# Recognition of a Streptomyces DUF4326 protein by an antibody Fv

The target is a DUF4326 domain-containing protein from Streptomyces: MTSPPARVQRARIKGQPGMPPGAVYVGRPTRWGSPFTVAGAIDNGYAETPEQARAVCTTVFRSWLRGNRDWWMGPKADATRERILAGLPELRGRDLACWCPLPAEGETDHCHAAVLLEIANQPDKQA

The starting Fv, numbered sequentially along each chain: VH: QVQLVQSGAEVKKPGASVKVSCKAFGYTFTDYNMHWVRQAPGQGLEWVGWIIIKEDMMNYAQKFQGRVTMTRDTSISTAYMELSRLRSDDTAVYYCARTLRRKRAAAIWGQGTMVTVSS VL: DIQMTQSPSSVSASVGDRVTIACRASESISNKLNWYQQRPGKAPQLLIYAASTLQSGVPSRFSGSGSGTDFTLTINSLQPEDFATYYCQQYLLGPLTFGGGTKLEIK

The two are predicted to dock like this:
């Protein structure tokens, strides 16, 4: 019996990948990296702490993947979105890794990898 | 002293257009942005869109896309909202509302402009 | 779009009462939530932004709390001038949607 796919945290360990075998790293500079950064959210006044910034960026990333252009618009933004969406089948069923801290038990995971995990494992009726 | 003064009430027929003005007083017009919000009689508040005054850039709610145009004239510190192809369900009070500095939160509201669309 | 669900839709209370109004967002909006008061026949007025920060000039009997998806406006010691409809609004992500409103009526 296998556990459902999960979001895992990549650790900085010298000489090692820092994540379980079979997990897919989805942070930058991979095609899966979010264009909405903690630093950007703070610099533009949307967040005062990294924790708040992660929450903001996660909501924005989810909405952007669904076509919202409020935070980033234009042909480059559209092409980036399409590359991510086209690659979602590669993520289905896989643990997804990023550097973000894991949430406490019962708390929301404010990480773009959690968004990718959710969307990649949804029924095929939705992108 | 900060104040937004809107143009007077309008009565329009279906299919017409209306242009509401919102004149700003008491602050540097280009330092803040402007929301437009409407409220049908007996109903709640509905966001129509906003304009970034300094950049002349707009973002509209999807239901108004293609029918609304937001503009401004910085020489007279005035913002405008034009709504075309009016329908009876566009009957509402239309408010302009200025943001807090460097924020999206609307803090200073105009008095509202009643737009009535009837045949 | 981020949907904002406000409850209750109306509440009756007496002067001096403590009133609590809830607002729920369909997705996390961090603390990017406004509360507005609209007295009958008047334009809305900003009470609270960033979920809990009182706008200048707002009496201290008003307070806001919450983060993420669940938010609360509390009015301590209700006054006659507090008869109004209260709206929450998220301002994280366009369209900047409002809750449906809570009408506060005096008994």
């Amino acid at each position: 019996m296998t556990s459902p796919p999960a979001r895992v945290q990549r650790a900085r360990i010298k000489g090692q990948p820092g994540m379980p075998p079979g997990a897919v790293y989805v942070g930058r500079p991979t095609r899966w990296g979010s264009p909405f950064t903690v630093a950007g959210a703070i610099d533009n006044g949307y967040a005062e702490t990294p924790e708040q910034a992660r929450a903001v960026c996660t909501t924005v990333f989810r909405s952007w993947l669904r076509g919202n252009r409020d935070w980033w618009m234009g042909p480059k933004a559209d092409a980036t979105r399409e590359r991510i969406l086209a690659g979602l089948p590669e993520l289905r069923g896989r643990d997804l890794a990023c550097w973000c801290p894991l949430p406490a038990e019962g708390e929301t995971d404010h990480c773009h990898a959690a968004v990718l995990l959710e969307i990649a494992n949804q029924p095929d009726k939705q992108a | 002293q900060v104040q937004l003064v809107q143009s007077g009430a309008e009565v329009k027929k279906p299919g017409a257009s209306v242009k509401v003005s919102c004149k700003a007083f008491g602050y540097t017009f280009t330092d803040y942005n402007m929301h437009w919000v409407r409220q049908a009689p007996g109903q709640g508040l509905e966001w129509v869109g906003w304009i970034i005054i300094k950049e002349d850039m707009m973002n509209y709610a999807q239901k108004f896309q293609g029918r609304v145009t937001m503009t401004r004239d910085t020489s007279i510190s005035t913002a405008y909202m034009e709504l075309s192809r009016l329908r009876s369900d566009d009957t509402a009070v239309y408010y302009c509302a200025r943001t807090l500095r460097r924020k999206r939160a609307a803090a200073i509201w105009g008095q509202g402009t009643m737009v009535t669309v009837s045949s | 779009d981020i949907q904002m669900t406000q409850s209750p839709s109306s509440v009756s209370a007496s002067v001096g009462d403590r009133v609590t109004i809830a607002c729920r967002a369909s997705e996390s909006i961090s603390n990017k939530l406004n509360w507005y008061q609209q007295r009958p026949g008047k334009a809305p007025q900003l009470l609270i932004y960033a979920a809990s920060t009182l706008q200048s000039g707002v009496p201290s009997r008003f307070s806001g709390s919450g983060s993420g998806t669940d938010f609360t406006l509390t009015i301590n010691s209700l006054q006659p001038e507090d008869f109004a409809t209260y709206y929450c609004q998220q301002y994280l992500l366009g369209p900047l949607t409002f809750g449906g409103g809570t009408k506060l009526e005096i008994k």

Every structure and binding outcome here is computed rather than measured.

## Heavy-chain R104M

The predicted affinity of heavy-chain R104M is severely compromised. In the starting design, which remains the reference, Arg104 lies against target Tyr46 and forms a salt bridge with target Asp70. Methionine is long but uncharged, so the missing ion pair probably explains why no reliable pose emerges.

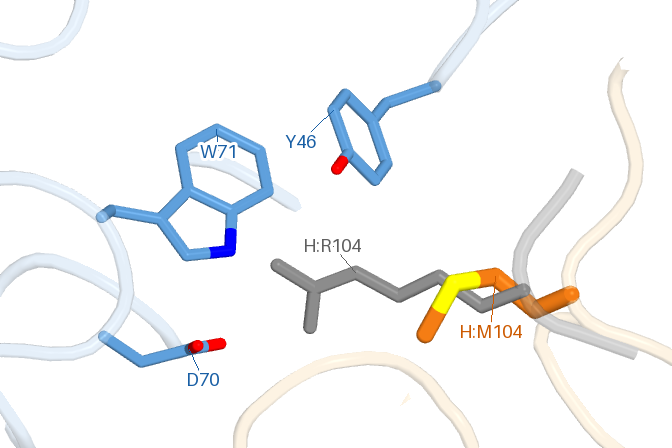
Heavy-chain R104M overlaid on the reference pose, with the old side chain gray, the new orange, and target Tyr46, Asp70 and Trp71 blue. The close-ups each come from a single predicted structure, whose polar contacts are dashed; the discussion ignores those that don't recur across predictions.

## Heavy-chain R104E and light-chain E27P

What R104E/E27P does is sharply reduce predicted binding, leaving no dependable pose. Heavy-chain Glu104 would face target Asp70 with a like charge. Light-chain Glu27 only grazes target Thr59 and Arg62, although proline could distort its loop.

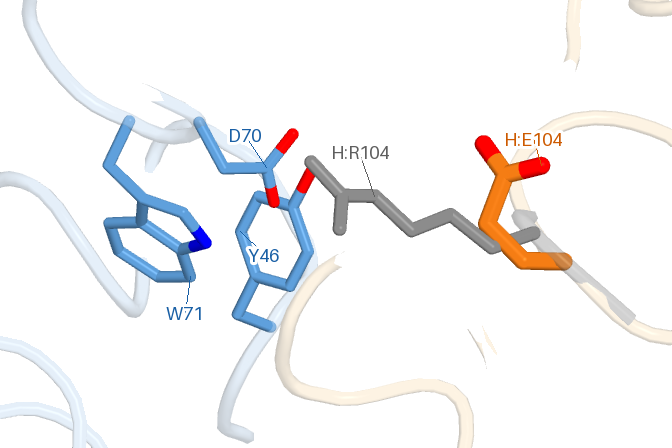
Heavy-chain R104E on the reference pose, beside target Tyr46, Asp70 and Trp71.

## Light-chain S28M

Against the reference, the S28M mutant is predicted to be the stronger binder. Methionine keeps the backbone hydrogen bond to target Thr59 and reaches target Ala55 and His110, plausibly burying surface that serine cannot. Nearby, light-chain Glu27 gains a salt bridge with target Arg66, and light-chain Ser30 replaces Asn31 in hydrogen bonding to target Gln52. This mutant becomes the reference.

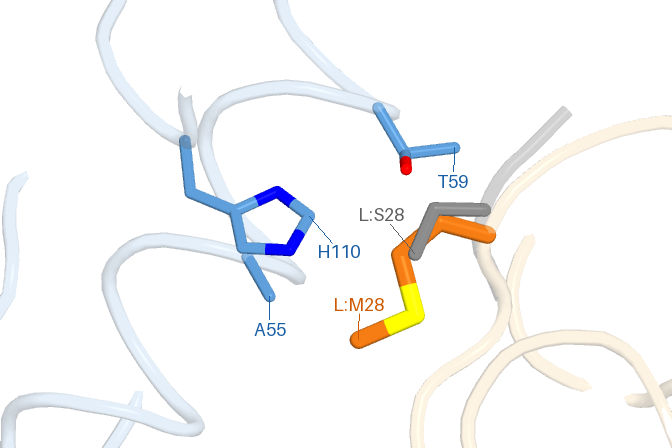
Light-chain S28M with target Ala55, Thr59 and His110.

## Heavy-chain R104N and light-chain G94D

R104N/G94D appears highly detrimental to modelled binding, and no convincing pose forms. Asparagine cannot maintain the salt bridge to target Asp70. Light-chain Gly94 hydrogen bonds through its backbone to target Asn68 and Asp70, so an aspartate there may add repulsion.

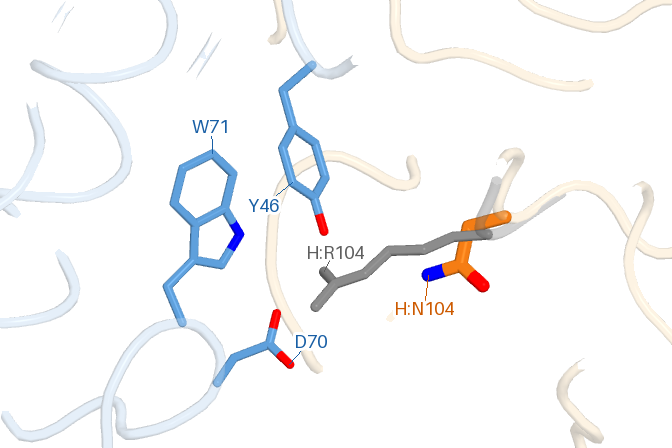
Heavy-chain R104N on the reference pose, near target Tyr46, Asp70 and Trp71.

## Light-chain S30F/K32N/L93R

Computed affinity for S30F/K32N/L93R is badly compromised. In the reference, Ser30 hydrogen bonds to target Gln52, Lys32 lies along target Tyr46 and bonds to its backbone, and Leu93 covers target Thr59 and Val60. Burying an arginine could be costly, but three mutations and an uncertain pose leave the cause unresolved.

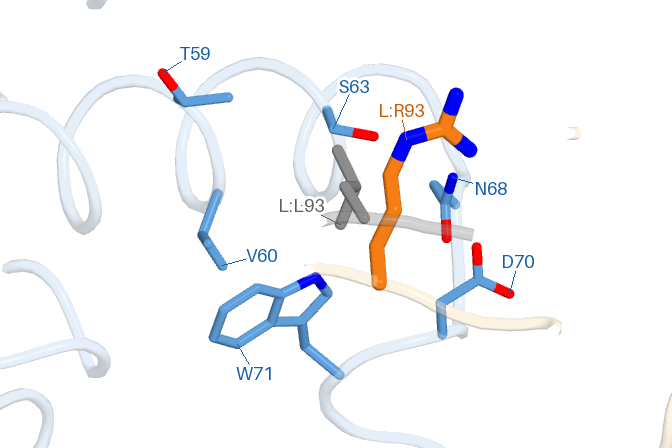
Light-chain L93R with target Thr59, Val60, Ser63 and Trp71.

## Heavy-chain R104N and light-chain S30P

R104N/S30P greatly reduces expected binding. It removes the charge paired with target Asp70 and the hydroxyl near target Gln52, serine's hydrogen-bond partner. No reliable pose remains, as with the earlier replacements of heavy-chain Arg104.

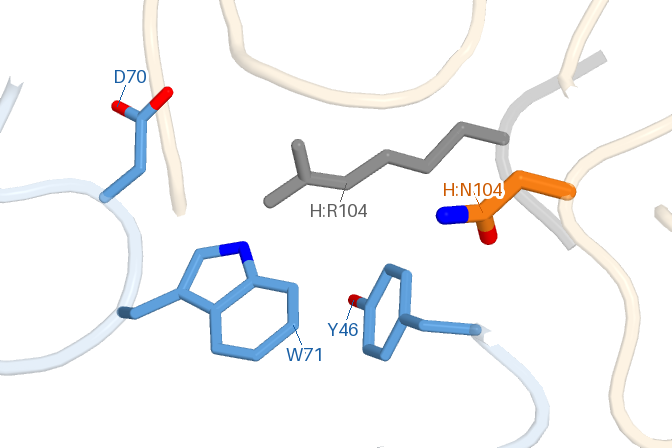
Heavy-chain R104N with target Tyr46, Asp70 and Trp71.

## Light-chain M28S/G94F

Relative to the reference, M28S/G94F is modelled as the weaker binder. The Fv adopts a different pose in which Ser28 has no lasting contact. Phe94 meets target Tyr46 and Trp71 in place of glycine's backbone bonds to target Asn68 and Asp70, suggesting that the original site cannot accommodate a ring.

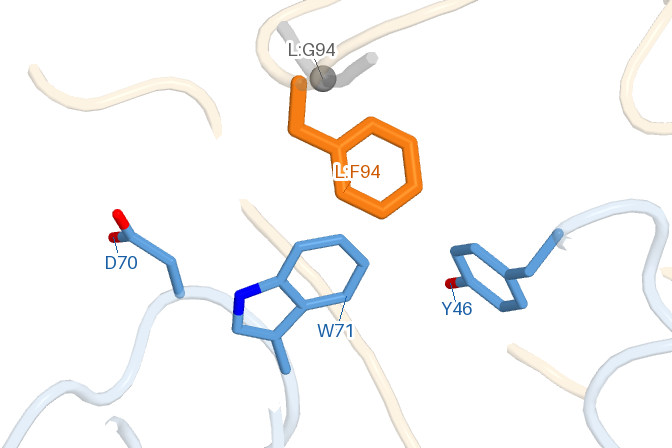
Light-chain G94F with target Tyr46, Asp70 and Trp71, the reference overlaid on the mutant's pose.

## Light-chain S30L/L92F

S30L/L92F looks very damaging to predicted binding and yields no trustworthy pose. Light-chain Leu92 normally rests on target Val56 and Thr59, with a backbone hydrogen bond to target Trp71. Phenylalanine may crowd that site, while Leu30 cannot reproduce serine's bond to target Gln52.

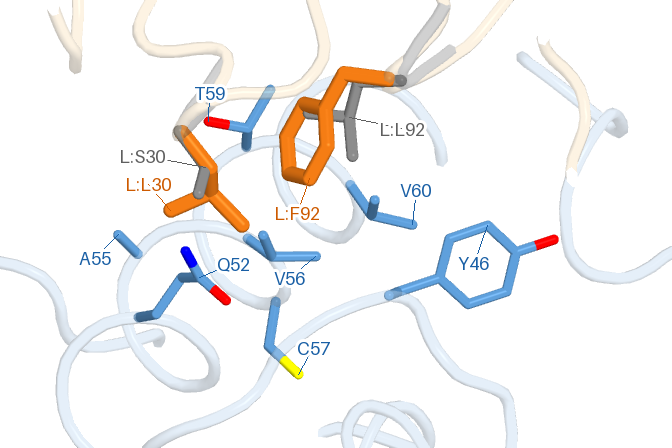
Light-chain S30L/L92F on the reference pose, with target Tyr46, Gln52, Val56 and Thr59.

## Light-chain L92D

Predicted affinity for L92D is essentially unaltered. The pose changes, however, and Asp92 keeps none of leucine's contacts with target Val56, Thr59 and Trp71. These losses do not explain the even outcome, and the reference retains leucine.

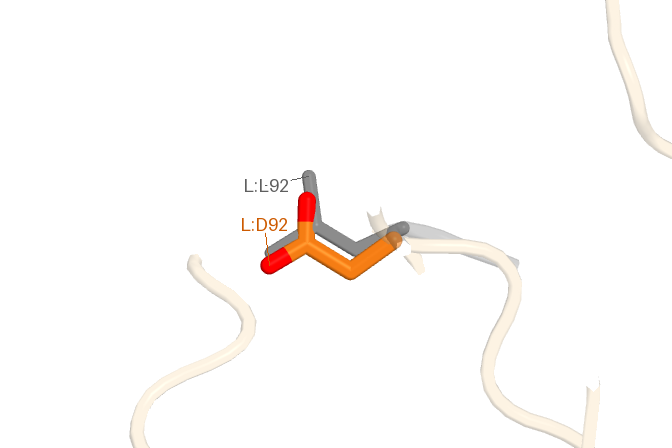
Light-chain L92D, the reference overlaid on the mutant's pose, with no target residue close enough to draw.

## Heavy-chain R104H and light-chain L93G

The effect of R104H/L93G is a steep fall in computed binding, with no settled pose. Histidine, short and mostly neutral, is probably a poor partner for target Asp70. Glycine also removes the side chain that covers target Thr59 and Val60.

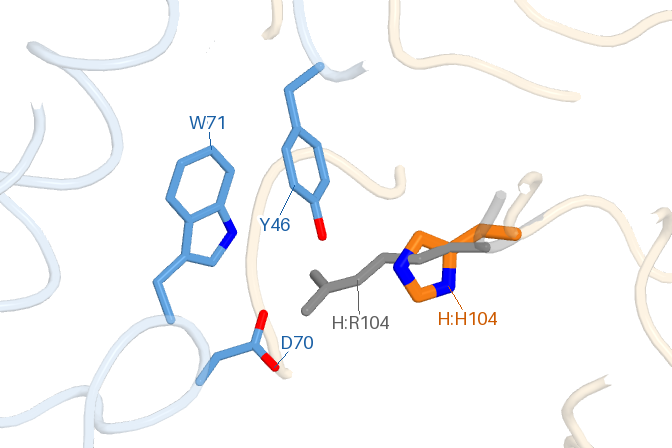
Heavy-chain R104H on the reference pose, beside target Tyr46, Asp70 and Trp71.

## Heavy-chain N59R and light-chain K32Q

The N59R/K32Q mutant is expected to bind more strongly than the reference. Heavy-chain residue 59 trades a hydrogen bond to target Asp70 for packing against target Met73, while light-chain Gln32 preserves lysine's contacts with target Tyr46. Light-chain Met28 loses target Ala55, and Ser30 loses its bond to target Gln52. Arginine's reach may supply the gain, but neither mutation is isolated. Both are carried forward.

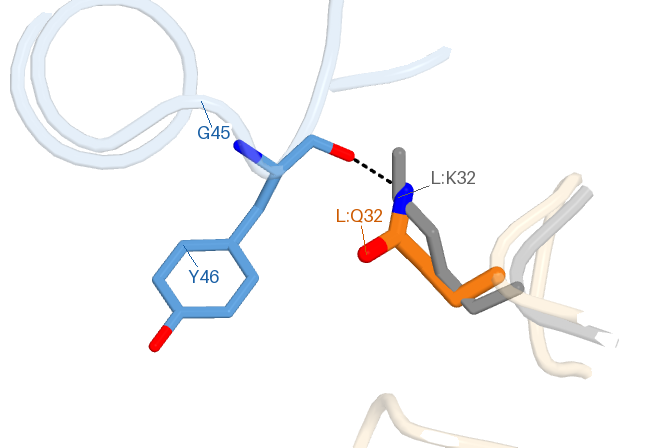
Light-chain K32Q with target Gly45 and Tyr46.

## Heavy-chain R104Y and light-chain S30Q

R104Y/S30Q appears strongly detrimental to predicted binding, and its pose is undetermined. Light-chain Ser30 now only brushes target Gln52 and Val56, so the likelier cause is the loss of the heavy-chain salt bridge to target Asp70.

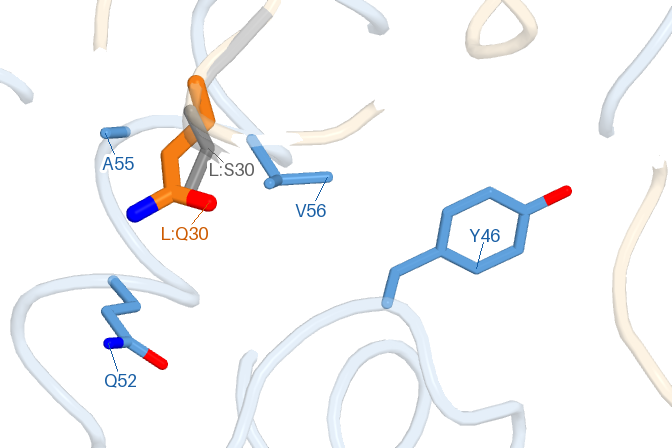
Light-chain S30Q with target Tyr46, Gln52, Ala55 and Val56.

## Heavy-chain R59F and light-chain L92Q/G94N

Modelled affinity for R59F/L92Q/G94N is compromised. In a different pose, heavy-chain Phe59 contacts target Asp70 and Trp71 instead of Met73. Light-chain Gln92 has no stable partner, and Asn94 merely skims target Tyr46 and Trp71. The new aromatic packing apparently cannot repay the light chain's lost packing and backbone bonds.

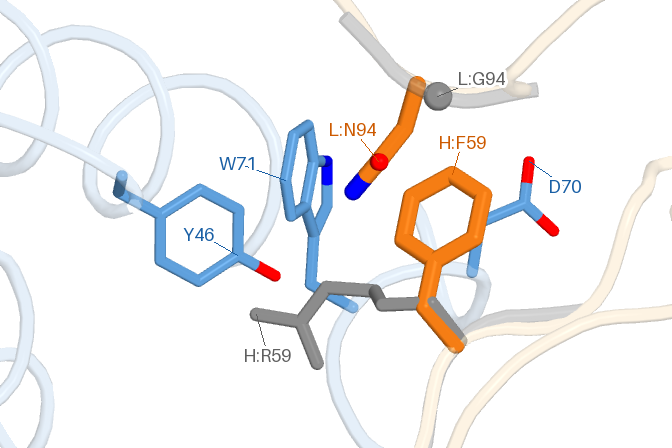
Heavy-chain R59F and light-chain G94N with target Tyr46, Asp70 and Trp71, the reference overlaid on the mutant's pose.

## Heavy-chain R104Y and light-chain N31T

R104Y/N31T drastically reduces predicted binding. Heavy-chain Tyr104 leans on target Tyr46 but forfeits the salt bridge, and heavy-chain Arg59 loses target Met73. Light-chain residue 31 is marginal before and after, suggesting that the main problem is a ring standing in for a charge.

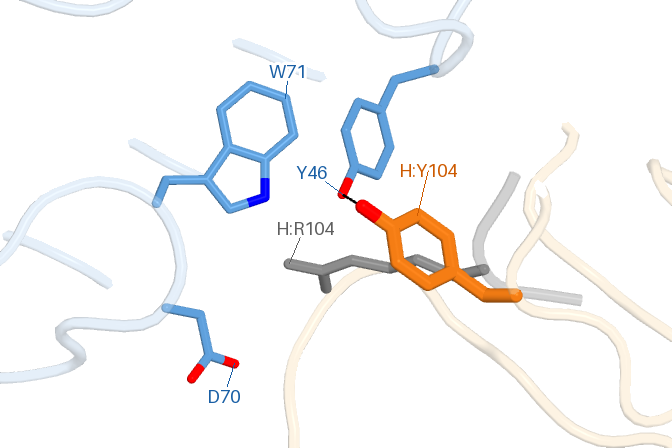
Heavy-chain R104Y with target Tyr46, Asp70 and Trp71.

## Heavy-chain R102T and light-chain S30V/G94A

Compared with the reference, R102T/S30V/G94A is computed to be the stronger binder. Light-chain Val30 nestles against target Gln52, Ala55 and Val56, while Ala94 keeps glycine's backbone bonds and adds packing against target Asp70. Heavy-chain Arg59 also gains contact with that aspartate, and light-chain Leu92 with target Tyr46. Heavy-chain residue 102 still only grazes target Asn44, so the small nonpolar additions are the likelier contributors. All three mutations enter the reference.

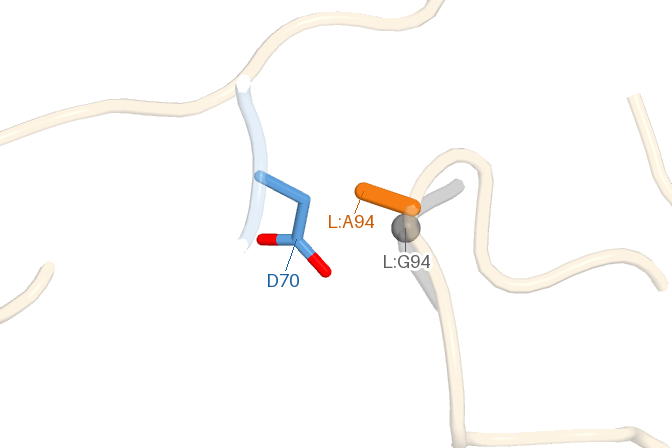
Light-chain G94A with target Asp70.

## Light-chain M28S/Q32Y/L93F

M28S/Q32Y/L93F appears severely detrimental to modelled binding. Both rings find extra partners: target Val56 and Trp71 for Tyr32, and target Asn68 and Trp71 for Phe93. Heavy-chain Met57 and Arg104 gain packing too. Yet the pose shifts, light-chain Ser28 disengages, and heavy-chain Arg59 loses target Asp70 and Met73. These losses seem to outweigh the added surface.

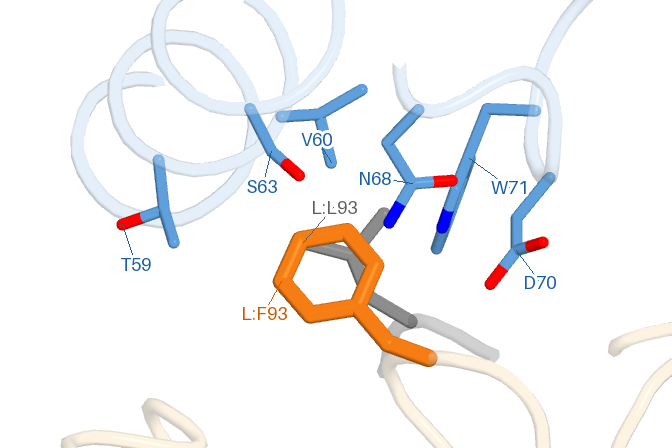
Light-chain L93F with target Thr59, Val60, Ser63, Asn68 and Trp71.

## Heavy-chain T102R and light-chain Q32K

Predicted affinity for T102R/Q32K is improved, and both reversions are kept. Heavy-chain Arg102 now hydrogen bonds to the backbone of target Asp43, whereas threonine only brushes target Asn44. Light-chain Lys32 holds target Tyr46 as glutamine does, although light-chain Leu92 and Leu93 lose packing against target Tyr46 and Thr59, respectively. The new bond or the added positive charge may account for the gain.

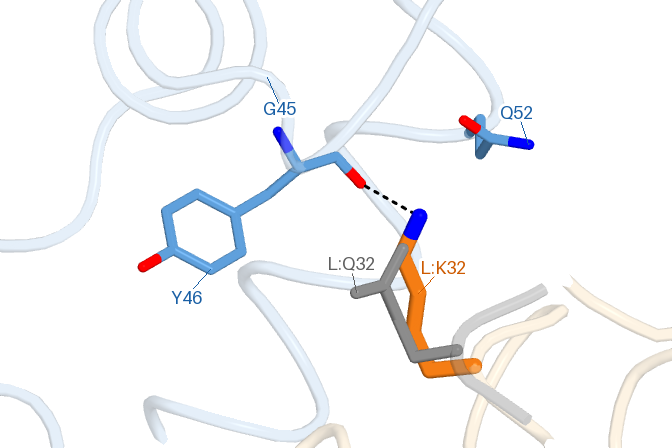
Light-chain Q32K with target Gly45, Tyr46 and Gln52.

## What the target asks of a binder

The best design carries heavy-chain N59R and light-chain S28M/S30V/G94A, and is predicted to bind far better than the starting Fv, through a confidently modelled interface: VH: QVQLVQSGAEVKKPGASVKVSCKAFGYTFTDYNMHWVRQAPGQGLEWVGWIIIKEDMMRYAQKFQGRVTMTRDTSISTAYMELSRLRSDDTAVYYCARTLRRKRAAAIWGQGTMVTVSS VL: DIQMTQSPSSVSASVGDRVTIACRASEMIVNKLNWYQQRPGKAPQLLIYAASTLQSGVPSRFSGSGSGTDFTLTINSLQPEDFATYYCQQYLLAPLTFGGGTKLEIK

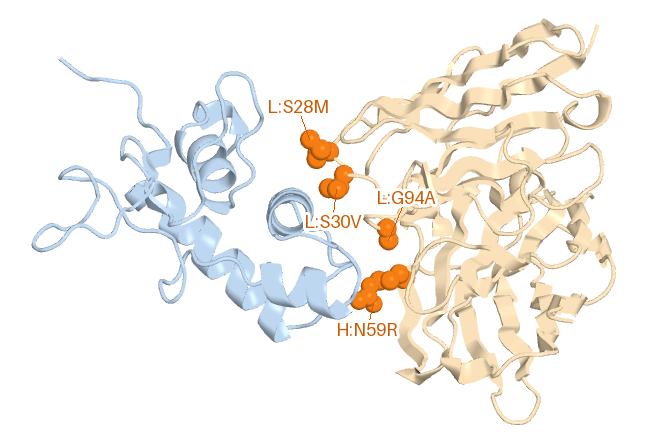
The final complex, with the target pale blue, the Fv pale orange and side chains that differ from the start as orange spheres.

The predictions favor positive charge around target Asp70, which forms salt bridges with heavy-chain Arg59 and Arg104 in the final model. Every mutant lacking Arg104 fares far worse, although only R104M isolates the position. Long polar side chains also suit the target's backbone, with heavy-chain Arg102 reaching target Asp43 and light-chain Lys32 or Gln32 reaching target Tyr46.

Along the target helix, the predictions favor aliphatic light-chain residues, namely Met28, Val30, Leu92 and Leu93, flanked by Glu27 paired with target Arg66. Light-chain position 94 seems best kept small, as alanine or glycine, preserving its backbone bonds to target Asn68 and Asp70. They disfavor removing the charge at heavy-chain 104 and, on the evidence of combined mutations only, placing aromatic rings at light-chain positions 92 to 94.